The target is a WYL domain-containing protein from an uncultured Selenomonas species.

Target sequence: MDKFCTIYMYSGACVTVKFAADTSLMDALVDWFGKSFRIKEEGDGKMLVTLKCNEEAMKYWALQYGDCIEIMEPERLRAAVREVVERMAKKYADCPASPVQSF

Starting nanobody, numbered sequentially along the chain: QVKLQESGGGLVQPGESLTLSCAVSVRISRFVLFGWYRQAPGKQREMVASIFRSGSAKYLDSVKGRFTVSRDNTKNTVKLQMNSLKPEDTAIYYCNAFENEDGIVSLYWGQGTQVTVSS

The two are predicted to dock like this:
Amino acid sequence: MDKFCTIYMYSGACVTVKFAADTSLMDALVDWFGKSFRIKEEGDGKMLVTLKCNEEAMKYWALQYGDCIEIMEPERLRAAVREVVERMAKKYADCPASPVQSF
Amino acid sequence: QVKLQESGGGLVQPGESLTLSCAVSVRISRFVLFGWYRQAPGKQREMVASIFRSGSAKYLDSVKGRFTVSRDNTKNTVKLQMNSLKPEDTAIYYCNAFENEDGIVSLYWGQGTQVTVSS
């Protein structure tokens, strides 16, 4: 059984993913991925994390953590995250909708 | 087995200082990263400081400039110097240590030490 592919119940092939993360995420990484990742120091108090996981699951997982995570590889996954972030930025450019009126 | 034990907590007044120590039962050079976390009642645990084996450190914004993390290879400890303490720093403080030697990932936690800053 490949434990690397069980986040969000996604199935299918796993790919090697590399991402930069704030060190504040260390215990979350263990919670999400168990002991199936590696880290090395990257400048500015960040760590470079390497693991295997379903590519689509990683897109949503990375977005969950906002700017605390930066996908580095594979490039197609990095690009997919960029596209989502661009759409999100457009959605939040204006004021929120008015609250529902009460009687 | 690897054991981490915090010490140095206590009751202090606002503006005072404390030094926490995390004693480690093995050489601290084994670990890629150490962290200091805190958890106040009813709140999520948060990292307040981390330090890489290299000595490079990072801090939570609310403690930056007041807290300093350091390694003491002679005493085999990691320390957290906490200056200008505020009531909102009241929490149980935990240290942890992370290693990933030869593809084996291990994260170890201490049992915590209480820090209370009275108002």
């Amino acid at each position: 059984m490949d434990k690397f592919c069980t986040i969000y119940m996604y199935s299918g092939a796993c790919v090697t993913v590399k991402f930069a993360a704030d060190t504040s995420l260390m215990d979350a990484l263990v919670d999400w991925f168990g002991k199936s990742f590696r880290i090395k120091e990257e400048g500015d108090g960040k760590m470079l994390v390497t693991l295997k996981c379903n590519e689509e699951a990683m897109k949503y997982w990375a977005l969950q953590y906002g700017d605390c995570i930066e996908i580095m590889e594979p490039e197609r996954l990095r690009a997919a995250v960029r596209e989502v972030v661009e759409r999100m930025a457009k959605k939040y450019a204006d004021c929120p909708a008015s609250p529902v009126q009460s009687f | 087995q690897v054991k981490l034990q915090e010490s140095g907590g206590g009751l202090v007044q606002p503006g005072e200082s404390l030094t926490l120590s995390c004693a480690v039962s093995v050489r601290i050079s084994r670990f890629v990263l150490f962290g200091w976390y805190r958890q106040a009642p009813g709140k999520q645990r948060e990292m307040v400081a981390s330090i890489f084996r290299s000595g490079s450190a990072k801090y939570l914004d609310s403690v930056k400039g007041r807290f300093t993390v350091s390694r003491d290879n002679t005493k085999n400890t990691v320390k957290l110097q906490m200056n200008s303490l505020k009531p909102e720093d009241t929490a149980i403080y935990y240290c942890n240590a992370f290693e990933n030697e030869d593809g084996i990932v291990s994260l170890y936690w201490g049992q915590g030490t209480q820090v209370t800053v009275s108002s």

All structures and outcomes here are computed predictions, not measurements.

The first candidate carries L33->K in the binder's CDR1 and is predicted to diminish binding sharply. L33 rests against T23 in a target helix, whereas with lysine the model cannot place the binder reliably. A charged side chain is probably hard to accommodate in this close contact, and the starting design is kept.

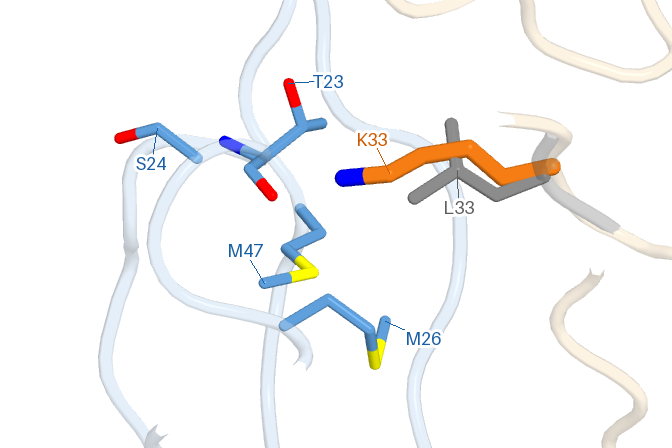
L33->K laid onto the earlier pose near target T23, S24, M26 and M47, with the old side chain gray, the new one orange and target residues blue. Here and below, any dashes link polar atoms that lie close in one sampled model; the description keeps to bonds found in a majority of the models.

I104->E, in CDR3, ranks better. The isoleucine has no consistent partner, while the glutamate lies against K35 in a target loop. Binder V105 also gains backbone hydrogen bonds to target K35 and F37, although binder F98 loses contact with target F37 and I39. An acid beside the lysine may help settle CDR3 along this loop, even without a modelled salt bridge. This candidate becomes the best design so far.

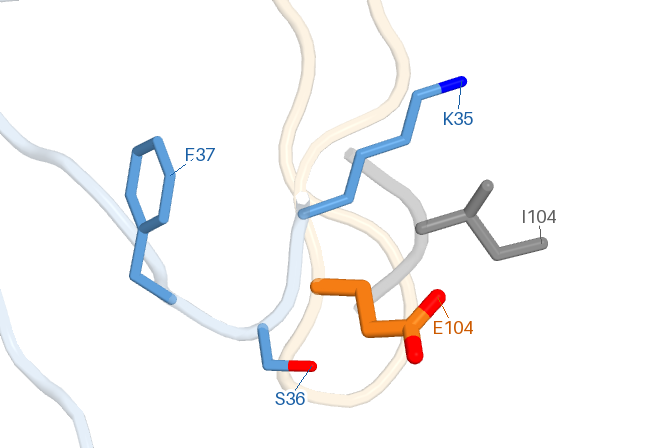
I104->E with target K35, S36 and F37.

Also in CDR3, N100->M is expected to hurt. Asparagine touches target R38 and hydrogen-bonds to the backbone of I39; methionine touches both, but its side chain cannot supply that bond. Binder V105 loses its backbone bond to target F37 as well. Binder F98 regains its earlier contacts, which apparently does not make up for the lost polar anchoring, so N100 stays.

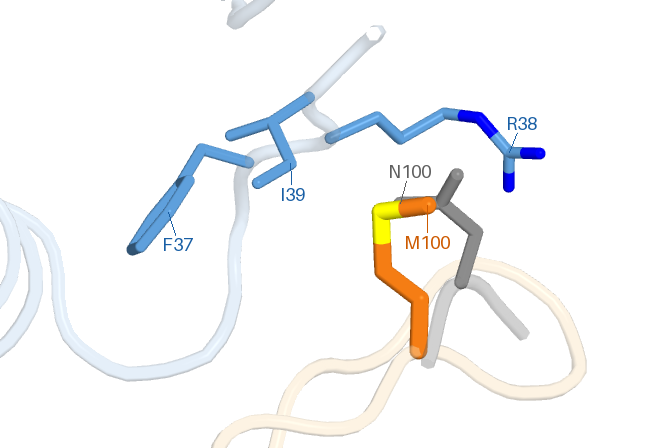
N100->M with target F37, R38 and I39.

The CDR3 substitution D102->E leaves predicted binding about the same. Neither acid makes a persistent contact with the target, so the extra length seems to have little to act on. D102 is retained.

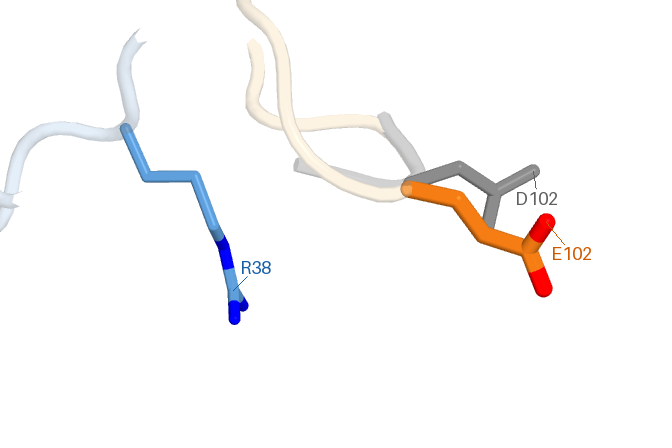
D102->E with target R38.

Together, V105->I and L107->Y in CDR3 are predicted to boost binding. I105 keeps the valine's backbone bonds and contacts with target K35 and F37, and extends to I39. Where L107 only grazes target V30, the tyrosine lies against both V30 and K35. Binder M47 loses contact with target S24. The larger side chains plausibly cover more nonpolar surface, though their separate contributions are unknown. Both are carried forward.

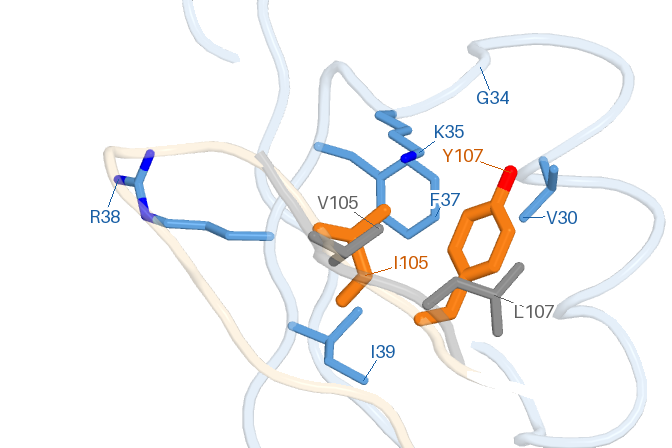
V105->I and L107->Y with target V30, K35, F37 and I39.

With F98->Y in CDR3, the nanobody is more likely to bind, by the model. Either ring sits against M26 in the target helix, and the added hydroxyl has no evident partner, so the contacts do not explain the gain. Y98 joins the best design so far.

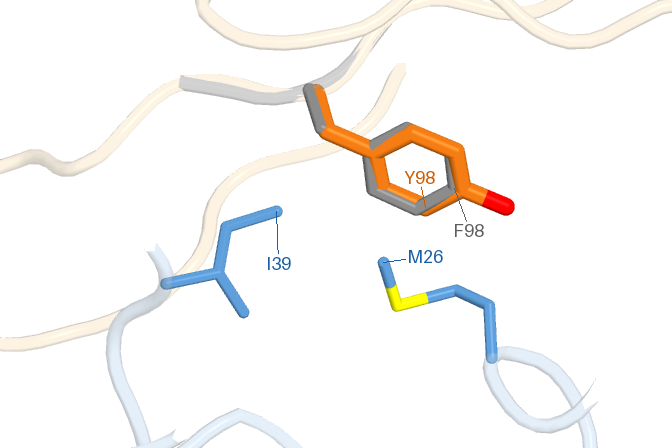
F98->Y with target M26 and I39.

In CDR2, F52->E ranks far worse. The phenylalanine spans target T23, E41, G45, K46 and M47, but glutamate keeps only T23. The binder shifts, and despite some new contacts, its V32 and L33 leave target I39 and its framework R45 loses a salt bridge to target D27. Removing the broad ring probably undermines the pose, and a negative charge near target E41 may add to the cost. F52 is kept.

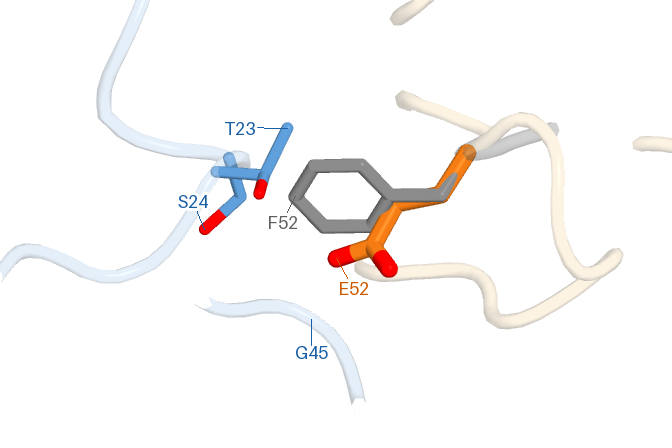
F52->E near target T23, S24 and G45, with the old binder laid onto the new pose.

G103->D, in CDR3, is expected neither to help nor to hurt. Glycine only brushes target F37 and R38. Aspartate forms a salt bridge with R38 and touches target K3, but also approaches the like charge of target D2. Attraction and repulsion may cancel, and the substitution is not adopted.

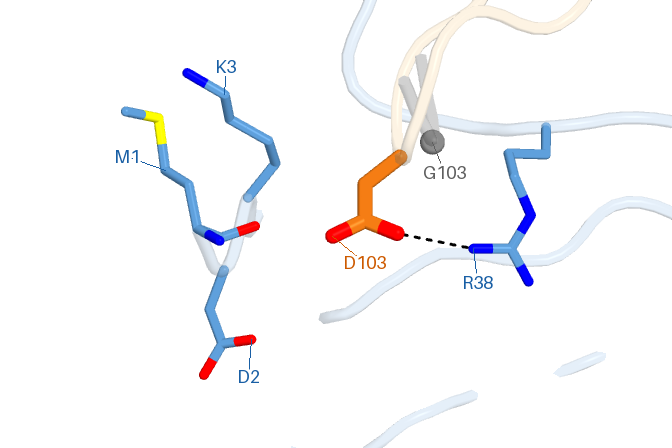
G103->D with target D2, K3 and R38.

Combining S50->N and F52->T in CDR2 is predicted to diminish binding. N50 preserves the serine's hydrogen bond to target T23 and adds one to its backbone. T52 hydrogen-bonds to target E41 but gives up the ring's contacts with T23, G45, K46 and M47, and binder L33 trades target I39 for M26. The missing ring is a plausible cause, as with F52->E, although an effect of N50 cannot be excluded. Neither substitution is kept.

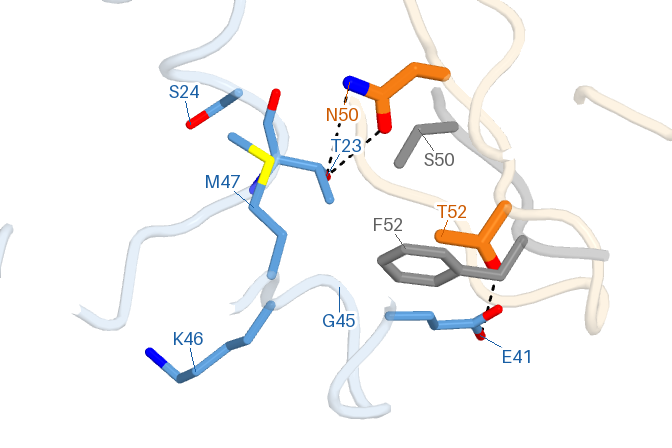
S50->N and F52->T with target T23, E41, G45, K46 and M47.

A candidate with S56->G in CDR2 and E101->R in CDR3 ranks about level with the best design so far. S56 skims target E41 and G45, and glycine skims only E41. Position 101 has no lasting contact with either charge. Both sites appear peripheral, and the pair is set aside.

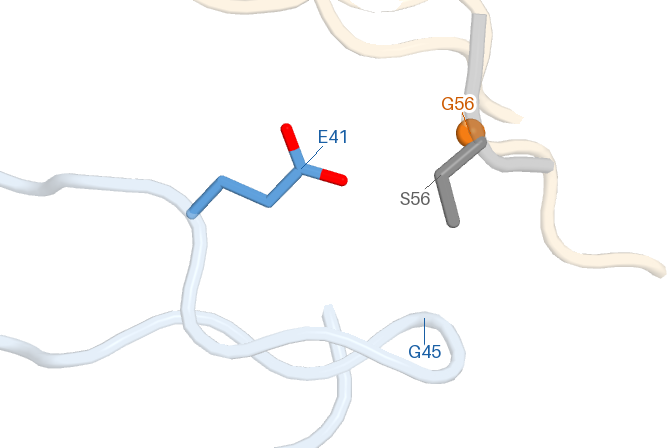
S56->G with target E41 and G45.

S50->D in CDR2, with I105->V in CDR3, makes the nanobody far less likely to bind, by the model. No reliable pose emerges to preserve the bond from S50 to target T23 or the contacts of I105 with target K35, F37 and I39. Because earlier designs accommodate V105, suspicion falls on placing a charge against T23, but this candidate does not isolate that effect. S50 and I105 remain.

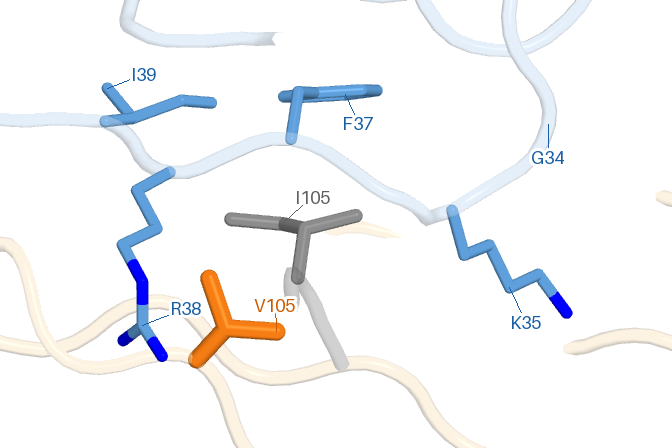
I105->V with target K35, F37, R38 and I39.

S106->E, in CDR3, has no appreciable effect on predicted binding. The serine has no regular partner, while glutamate contacts target K35 and forms a salt bridge with it. That lysine is already engaged by binder E104, I105 and Y107, and a further, probably exposed, ion pair may add little. Serine is retained.

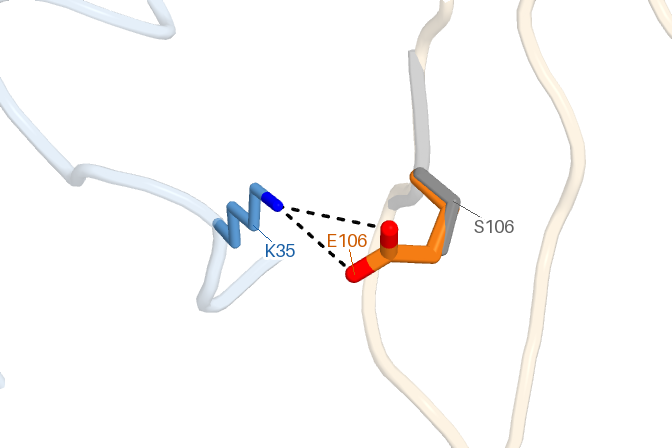
S106->E with target K35.

Introducing V32->W in CDR1 along with N100->W in CDR3 is expected to hurt greatly. V32 ordinarily touches target I39, while N100 bonds to that residue's backbone and lies against R38. With the tryptophans, the model finds no dependable arrangement. The bulky rings may crowd this strand or displace the asparagine's bond, and either substitution could be responsible. Both are discarded.

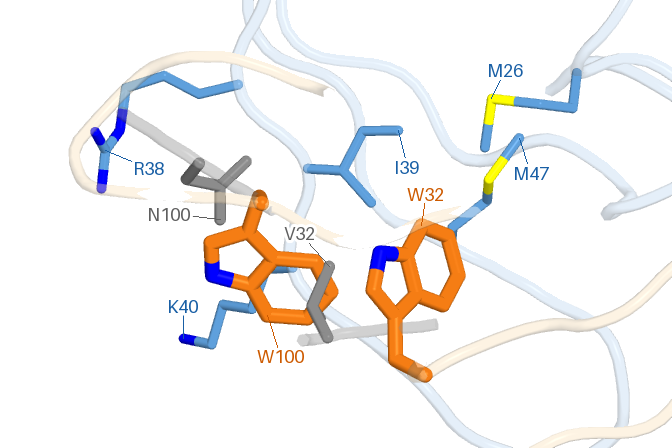
V32->W and N100->W with target M26, R38, I39, K40 and M47.

On its own, S56->G in CDR2 ranks about the same. Again the faint contact with target G45 disappears and that with E41 persists, suggesting that the serine side chain contributes little. The best design so far is unchanged.

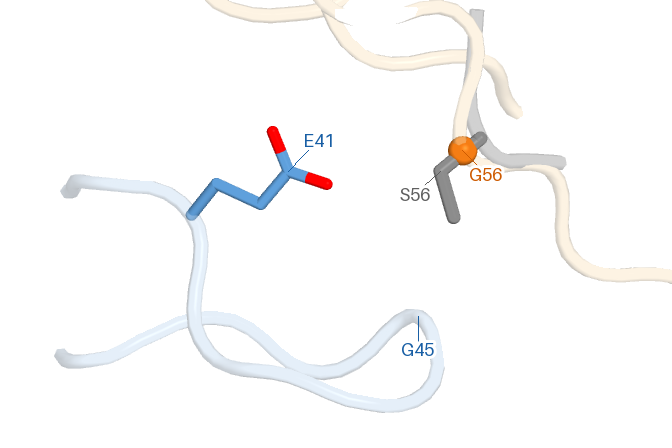
S56->G with target E41 and G45.

Predicted binding also holds steady with D102->G in CDR3. Neither residue consistently reaches the target. Taken with D102->E, this suggests that neither length nor charge matters much here, and the aspartate stays.

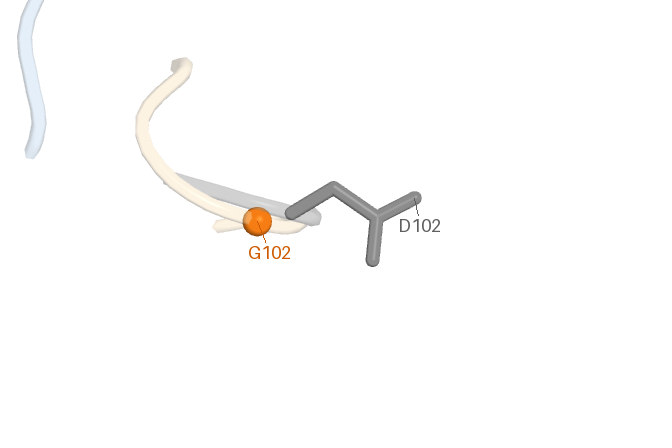
D102->G, with no target residue close enough to be drawn.

Y107->W, in CDR3, is predicted to leave binding much as it is. Tryptophan lies against target V30 and K35 just as tyrosine does. Either aromatic ring seems sufficient to cover this patch, and Y107 is kept.

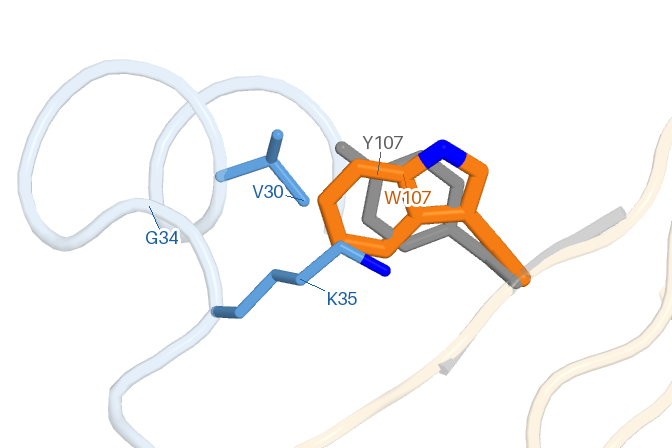
Y107->W with target V30, G34 and K35.

The best design overall carries F98->Y, I104->E, V105->I and L107->Y, all in CDR3. It ranks far better than the starting nanobody, and its interface is predicted with confidence.

Final sequence: QVKLQESGGGLVQPGESLTLSCAVSVRISRFVLFGWYRQAPGKQREMVASIFRSGSAKYLDSVKGRFTVSRDNTKNTVKLQMNSLKPEDTAIYYCNAYENEDGEISYYWGQGTQVTVSS

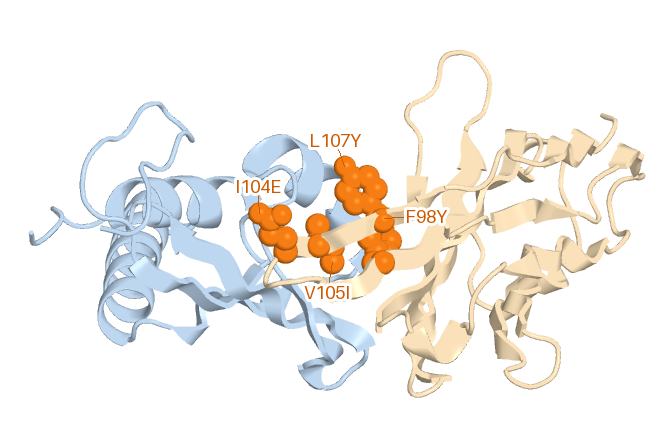
The whole final complex, with the target pale blue, the binder pale orange and the side chains that differ from the start as orange spheres.

Against this target, the predictions favor a binder that covers the helix from T23 to V30 and follows the loop and strand from K35 to E41. Around target T23, they favor nonpolar L33, a small neutral hydrogen-bonding residue such as S50, and an aromatic F52 that reaches across to target E41, G45, K46 and M47. Polar contacts accompany this core, joining binder R45, S54 and K58 to target D27, E41 and D22 respectively, though these are not tested by substitution.

In CDR3, the predictions favor tyrosine at 98 against target M26, asparagine at 100 bonding to the backbone of target I39, and glutamate at 104 beside target K35. They also favor isoleucine at 105, with its backbone bonded to target K35 and F37, combined with tyrosine or tryptophan at 107 over target V30 and K35.

The changes to avoid, by the model, are charges introduced near target T23, loss of the ring at binder position 52, loss of the hydrogen bond from N100, and paired bulky residues at 32 and 100. Binder positions 56, 101 and 102 appear tolerant, while extra salt bridges from 103 or 106 bring no predicted benefit.